# Mutating a nanobody against PTS galactitol transporter subunit IIB

The surface covered by this nanobody combined a strand, the neighbouring loops and part of the C-terminal helix, offering a mix of hydrophobic side chains, charges and exposed backbone. It belonged to PTS galactitol transporter subunit IIB, from the Terrabacteria group.

Target sequence: MKKVLIICGTGVATSTVVAAKVRDHLAEKGIGATVAQGKVMDLVGGDVDADLIVATTDVPASVTVPVIRALPLLTGMGQDEVLDEISRALS

Starting nanobody: EVQLVESGGGLVQTGDSLRLSCAASGSDIRYLMTAWFRQAPGKQRELVARVYIDGSTDYADFAKVRFTISRDTAKQTVYLQMSSLRPEDTAVYYCAVSYLRDTYWGQGTQVTVSS

This is the structural model for those sequences.
Amino acid sequence: MKKVLIICGTGVATSTVVAAKVRDHLAEKGIGATVAQGKVMDLVGGDVDADLIVATTDVPASVTVPVIRALPLLTGMGQDEVLDEISRALS
Amino acid sequence: EVQLVESGGGLVQTGDSLRLSCAASGSDIRYLMTAWFRQAPGKQRELVARVYIDGSTDYADFAKVRFTISRDTAKQTVYLQMSSLRPEDTAVYYCAVSYLRDTYWGQGTQVTVSS
């Protein structure tokens, strides 16, 4: 089962909103994945435990796991395109 | 299988420009995160620039002004345009493509900048 890690630079409420939107979209598409919330510090040190990172903040230069930049999930502008990118990246 | 072949490296002088190319096969880079890294002798490999899946870009501090990453999805090629080259840019430059937990690397192309 694939794992999505949500990284936001601000409070827990922000990452919870993003995680909910991602979970709902993946469920609608029938894509089996777990969605976890994390912090930028979880990305330091190299061994990122995720198949995809969905982030609203900058991620460290060392990260090689694919990153989808997801500010549109907070603003609403362009969020459908970001959600489609997320499901495509997991397919 | 994903294969990456870098080209365009060589010996140049301080102040010169150089364009690196990375030909990708076995995948569609439009849907993948792509990047250039470099490794100088005795140093760890470091990010130069990357293109996120949405097409936006990110650069290391040393590269922000002088280097430009781009891609041509029709040709399945990733580029690194380097300008105002300095001797400290001397390194092997590697193209990378990321899919889920896997990162695919090319063999690298040597860039040597003489003073």
């Amino acid at each position: 089962m694939k794992k999505v890690l949500i990284i936001c630079g601000t409070g827990v409420a922000t990452s919870t909103v993003v995680a909910a939107k991602v979970r709902d979209h993946l469920a609608e598409k029938g894509i089996g994945a777990t969605v976890a919330q994390g912090k930028v510090m979880d990305l330091v040190g190299g061994d990122v435990d995720a198949d995809l990172i969905v982030a609203t903040t900058d991620v460290p230069a060392s990260v090689t796991v694919p990153v989808i930049r997801a500010l549109p999930l907070l603003t609403g502008m362009g969020q459908d395109e970001v959600l489609d990118e997320i499901s495509r990246a997991l397919s | 299988e994903v294969q990456l072949v870098e080209s365009g490296g060589g010996l140049v002088q301080t102040g010169d420009s150089l364009r690196l190319s990375c030909a990708a096969s076995g995948s569609d880079i439009r849907y993948l995160m792509t990047a250039w890294f470099r490794q100088a002798p005795g140093k760890q490999r470091e990010l130069v620039a990357r293109v996120y899946i949405d097409g936006s870009t990110d650069y290391a501090d040393f590269a922000k002004v002088r280097f430009t990453i781009s891609r041509d999805t029709a040709k399945q090629t990733v580029y690194l345009q380097m300008s105002s080259l300095r001797p400290e840019d001397t390194a092997v430059y590697y193209c990378a493509v990321s899919y889920l937990r896997d990162t695919y690397w090319g063999q690298g192309t040597q860039v040597t900048v003489s003073s």

All structures and binding outcomes here were computed, not measured. Numbering runs sequentially along each chain, without an antibody scheme. Every mutation was in the nanobody, and each mutant was built from and compared with the reference, meaning the best design so far.

## 1. Leu100Trp

Leu100, in CDR3, packed against the target's Lys2, Asp51 and Leu90. Versus the reference, Leu100Trp was predicted to bind far worse. No reliable binding pose emerged, perhaps because the indole was too large for the site.

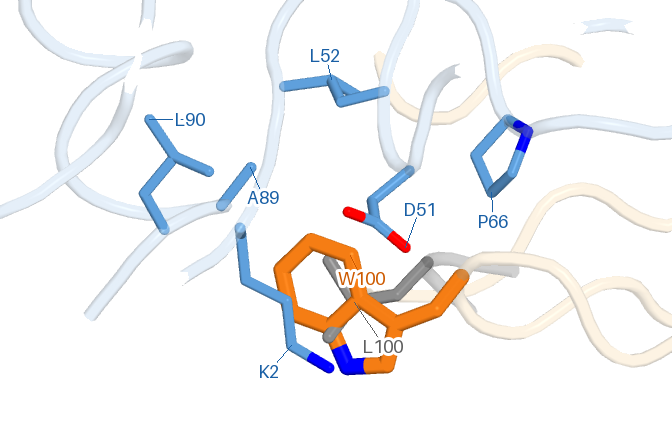
Leu100Trp near target Lys2, Asp51 and Leu90, with the old side chain gray, the new one orange and target residues blue. Here and below, any dashes link polar atoms that lie close in one sampled model; a bond that most other predictions lack is treated as absent in the text.

## 2. Tyr31Arg + Ile53Val

Tyr31 in CDR1 rested on target Arg88, and Ile53 in CDR2 on target Ile68. Due to this pair, the predicted interaction was reinforced, and the mutant became the reference.

Arg31 still touched Arg88, while Val53 packed on Pro66, Val67 and Ile68 and formed a backbone-to-backbone hydrogen bond with Val67. The binder's Tyr52 reached Val59, and its Asp54 bonded to the Arg69 backbone. Less favorably, binder Thr103 left Thr64, and binder Arg30 approached the like-charged Arg88. The smaller valine may have let CDR2 settle against the strand, though neither mutation was tested alone.

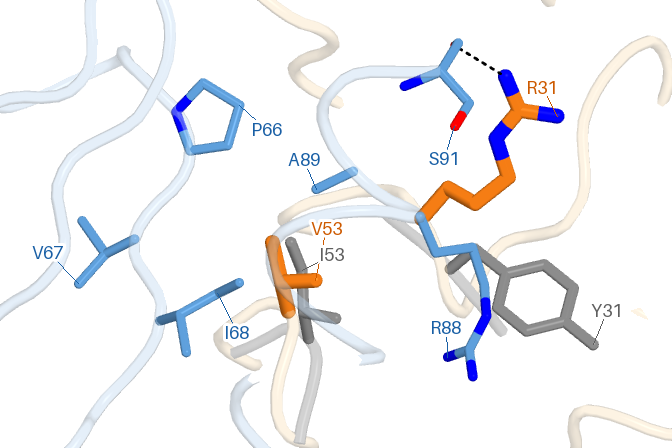
Tyr31Arg + Ile53Val with target Pro66, Val67, Ile68 and Arg88.

## 3. Arg31Lys + Asp54Glu

Arg31 lay against target Arg88. Asp54, in CDR2, packed on target Ile68 and Arg69 and hydrogen-bonded to the latter's backbone. These mutations seemed to enhance predicted affinity, and both were carried forward.

The new residues kept the same partners, and binder Leu100 actually lost touch with Leu90, so the contacts did not explain the gain.

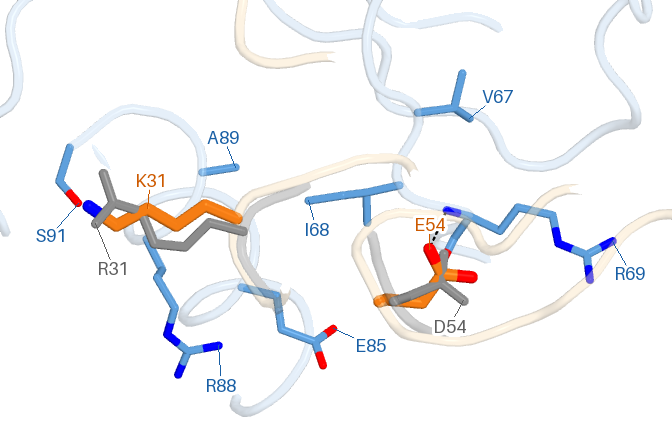
Arg31Lys + Asp54Glu with target Ile68, Arg69 and Arg88.

## 4. Tyr52Trp + Ser98Gln

Tyr52, in CDR2, contacted target Val59, Val67 and Arg69. Ser98, in CDR3, hydrogen-bonded to the target's Thr64 backbone and touched Pro66. Honestly, this mutant looked like a big step backward in the prediction. It could not be placed with confidence, and either enlarged side chain might have crowded the interface.

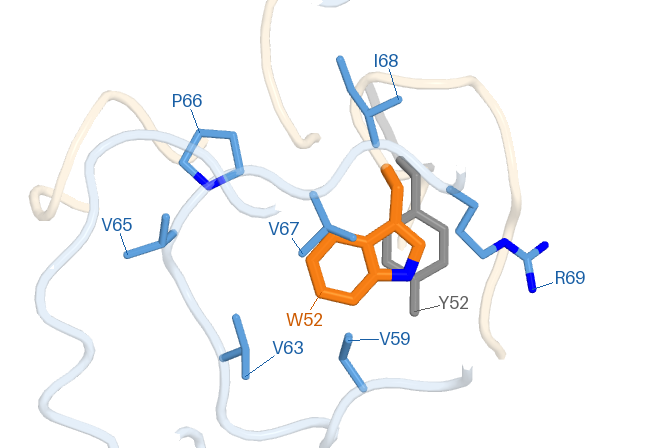
Tyr52Trp overlaid on the reference pose, near target Val59, Val67 and Arg69.

## 5. Met33Gln + Glu54Asp

Met33, in CDR1, packed on target Thr64, Pro66 and Val67, while Glu54 held Ile68 and Arg69. The computed verdict was probably a much worse binder, with no trustworthy pose. Earlier references had accommodated Asp54, so I suspect the polar glutamine against a largely hydrophobic patch, although it was not isolated.

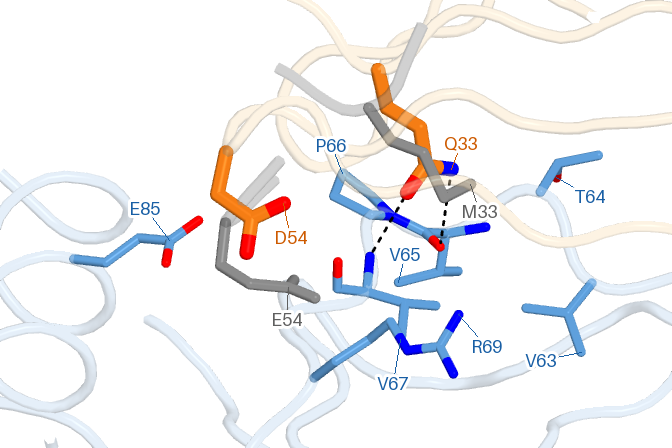
Met33Gln + Glu54Asp with target Thr64, Pro66, Val67 and Arg69.

## 6. Tyr52Leu + Arg101Tyr

Tyr52 lay across target Val59, Val67 and Arg69. Arg101, in CDR3, formed salt bridges with target Asp49 and Asp51 and packed on Ala50 and Asp51. Compared with the reference, the pair was expected to bind far worse. No convincing complex was found. Tyrosine could not supply the charge those aspartates had paired with, and leucine lacked a flat ring, so either could have been responsible.

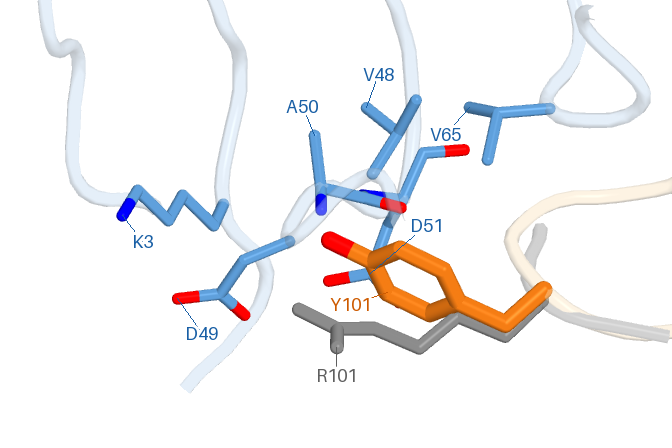
Arg101Tyr overlaid on the reference pose, beside target Asp49, Ala50 and Asp51.

## 7. Lys31Gln + Arg50Val

Lys31 touched target Arg88. Arg50, in CDR2, hydrogen-bonded to the target backbone at Val59, Pro60 and Val63 and packed on Ala61. With these mutations, the modelled interaction was badly undermined, leaving no dependable pose. Arginine can donate hydrogen bonds to several carbonyls at once and valine's side chain to none, making position 50 the likelier, though unproven, cause.

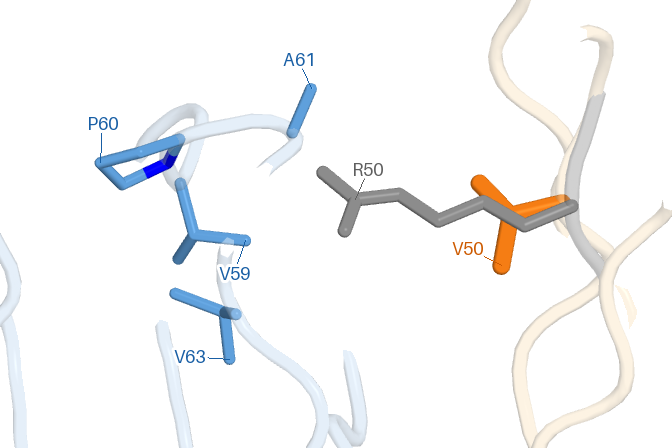
Arg50Val overlaid on the reference pose, by target Val59, Pro60, Ala61 and Val63.

## 8. Glu54Gln + Arg101Trp

Glu54 sat against target Ile68 and Arg69, and Arg101 bridged Asp49 and Asp51. The combination seemed to diminish predicted affinity sharply. The binder's position became uncertain. Both mutations removed a charge, and losing the salt bridges was a plausible explanation, but their effects could not be separated.

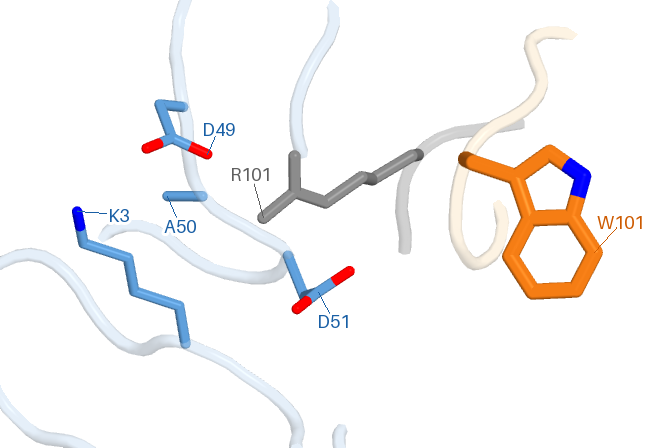
Arg101Trp overlaid on the reference pose, near target Lys3, Asp49 and Asp51.

## 9. Arg50Phe + Tyr52Arg

Arg50 bonded to the backbone of the target's Val59–Val63 loop, and Tyr52 covered Val59, Val67 and Arg69. Frankly, the modelled mutant looked like a major setback. It had no credible pose, possibly because phenylalanine offered the loop no hydrogen bonds while the new arginine faced two valines and a like charge.

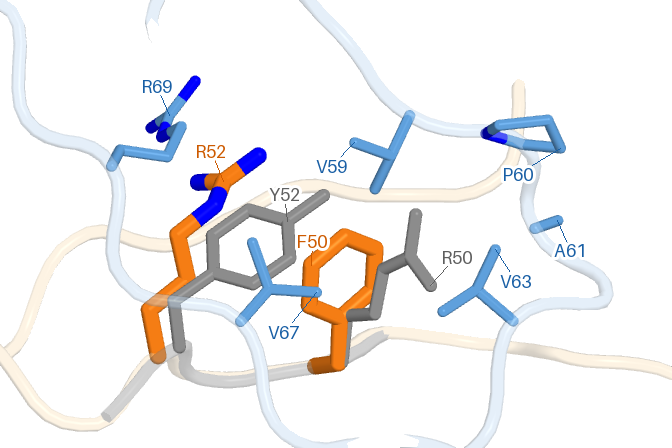
Arg50Phe + Tyr52Arg overlaid on the reference pose, with target Val59, Val63, Val67 and Arg69.

## 10. Thr57Ile + Arg101Leu

Thr57, in CDR2, hydrogen-bonded through its backbone to target Arg69, while Arg101 paired with Asp49 and Asp51. The prediction pointed to a probably far weaker binder, without a reliable pose. Isoleucine could in principle keep a backbone bond, whereas leucine could not form salt bridges, so suspicion fell mainly on position 101.

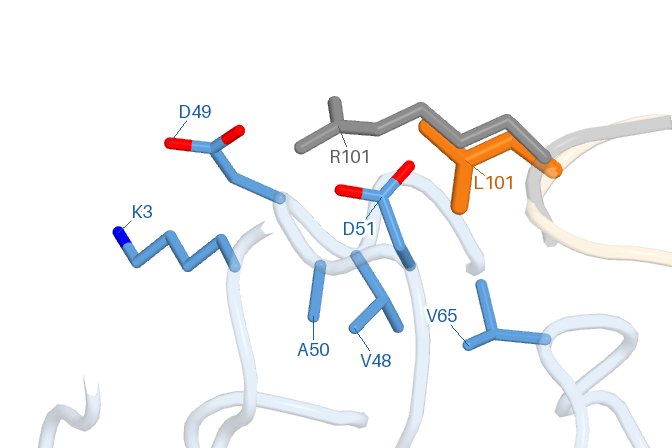
Arg101Leu overlaid on the reference pose, beside target Asp49, Ala50 and Asp51.

## 11. Tyr52Phe + Ser56Trp

Tyr52 packed on target Val59, Val67 and Arg69, and Ser56, also in CDR2, only grazed Arg69. Against the reference, this mutant was predicted to bind much worse.

Phe52 kept Val67 and Arg69 but lost Val59, and binder Val53 stopped packing on Val67. Trp56 still just brushed Arg69. Either the missing hydroxyl or the added bulk may have shifted CDR2.

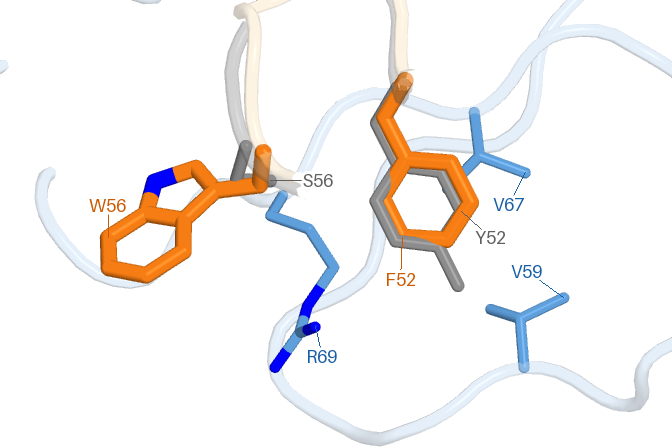
Tyr52Phe + Ser56Trp with target Val59, Val67 and Arg69.

## 12. Glu54Ala

Glu54 packed on target Ile68 and Arg69 and hydrogen-bonded to the Arg69 backbone. Owing to Glu54Ala, the computed interaction was severely weakened.

Alanine made only glancing contact with Ile68 and Glu85, and the hydrogen bond was gone. Since aspartate and glutamate had both made that bond, the position probably needed a side chain able to reach the strand and accept it.

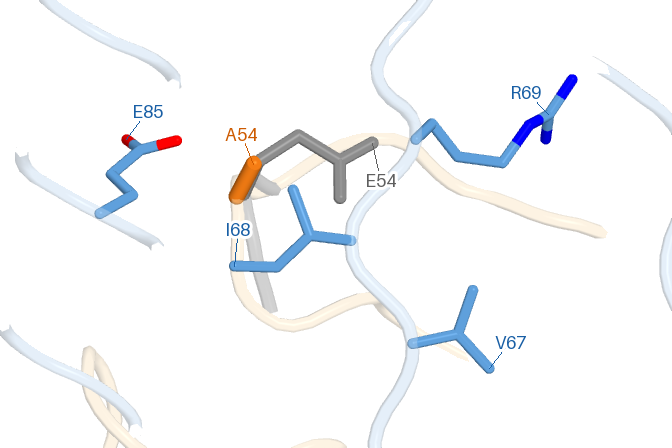
Glu54Ala with target Ile68, Arg69 and Glu85.

## 13. Arg30Trp + Arg101Lys

Arg30, in CDR1, sat near the like-charged target Arg88, and Arg101 engaged both Asp49 and Asp51. Together, the mutations appeared to cut predicted affinity steeply.

Trp30 packed on Arg88, but binder Lys31 lost that contact. Lys101 kept its packing yet formed a salt bridge only with Asp49, and binder Arg50 lost Ala61 and its bond to Val63. Arginine's broad guanidinium may span two carboxylates better than lysine's amine, though the tryptophan could also have contributed.

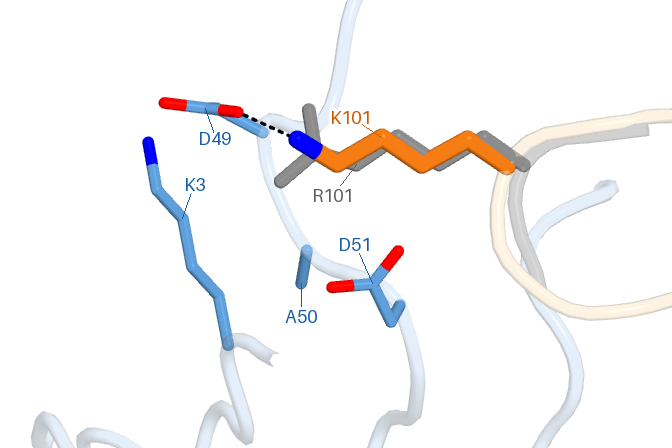
Arg101Lys with target Lys3, Asp49, Ala50 and Asp51.

## 14. Tyr52Trp

Tyr52 was nestled against target Val59, Val67 and Arg69. To be honest, Tyr52Trp looked like a large step backward in the model, with no confident placement. This mutation alone was therefore enough to account for mutant 4, presumably because the larger ring did not fit.

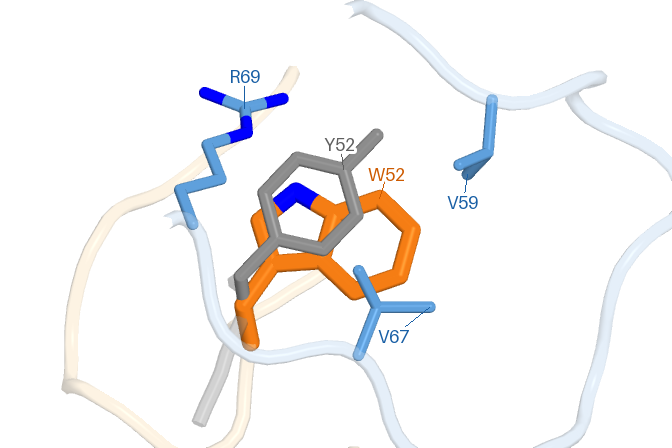
Tyr52Trp among target Val59, Val67 and Arg69.

## 15. Tyr52Ile + Ser56Asp

Tyr52 contacted the two target valines and Arg69, which Ser56 scarcely reached. By prediction, this was probably a far poorer binder, and its pose was unresolved. Aspartate might have complemented Arg69, but a branched isoleucine likely could not reproduce the ring's packing. Neither effect was isolated.

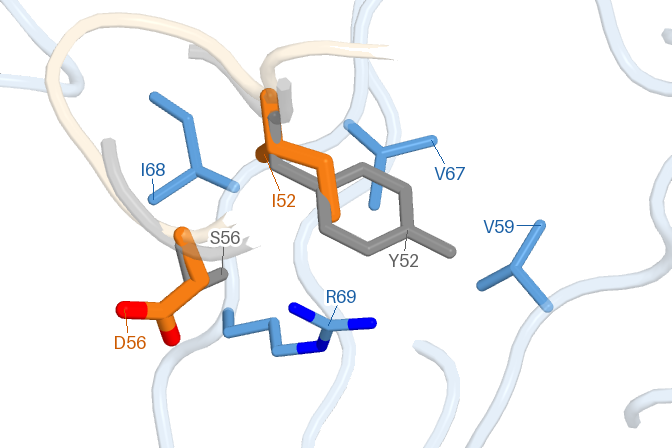
Tyr52Ile + Ser56Asp with target Val59, Val67 and Arg69.

## 16. Leu100Phe

In the current reference, Leu100 packed only on target Asp51. Versus that design, Leu100Phe was predicted to bind better, and it became the reference.

Phe100 reached Lys2, Asp51 and Leu90, restoring the partners leucine had at the start. Binder Lys31 gained a hydrogen bond to the Ser91 backbone as binder Tyr99 lost one. The binder's Arg50 also bonded to the Ala61 backbone, and its Glu54 touched Glu85. A phenyl ring apparently filled the site without the excess bulk suspected for tryptophan, which had been tried in the starting design.

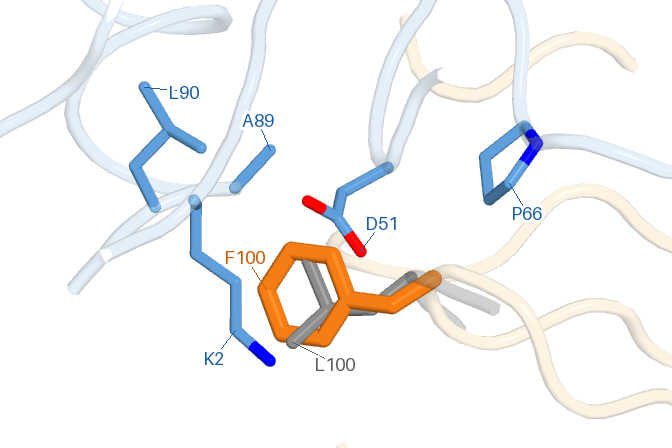
Leu100Phe with target Lys2, Asp51 and Leu90.

## The best design

The best design carried Tyr31Lys + Ile53Val + Asp54Glu + Leu100Phe. It had a confidently modelled interface and was predicted to bind far better than the starting nanobody.

Final sequence: EVQLVESGGGLVQTGDSLRLSCAASGSDIRKLMTAWFRQAPGKQRELVARVYVEGSTDYADFAKVRFTISRDTAKQTVYLQMSSLRPEDTAVYYCAVSYFRDTYWGQGTQVTVSS

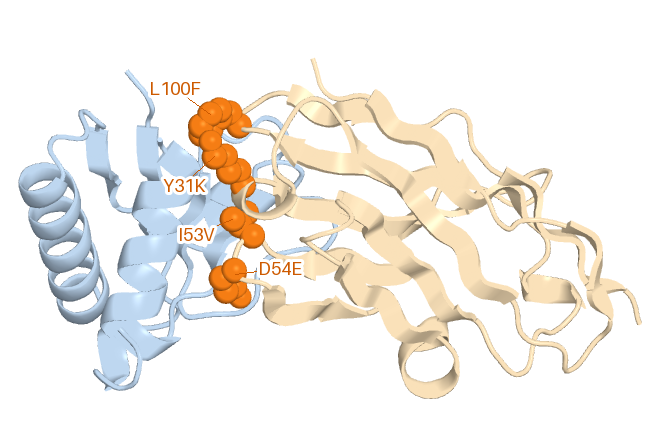
The final complex, with the target pale blue, the binder pale orange and side chains differing from the start as orange spheres.

## What this target wants

Along the target's Val67–Arg69 strand, the predictions favored a closely seated CDR2: tyrosine at 52, a compact valine at 53 and an acidic residue at 54, with glutamate in the best design. Beside these, binder Met33 supplied hydrophobic packing on Pro66 and Val67, Ser98 bonded to the Thr64 backbone, and Lys31 met Arg88 and Ser91.

They also favored arginine at binder position 50 for the Val59–Ala61 backbone, arginine at 101 for Asp49 and Asp51, and phenylalanine at 100 against Lys2 and Leu90.

The clearest things to avoid, each tested alone, were tryptophan at 52 or 100 and alanine at 54. Every mutant replacing Met33, Arg50, Tyr52 or Arg101 was predicted to be far worse, even with conservative swaps. Nearly all of those carried a second mutation, however, so the case for each individual residue remained an inference.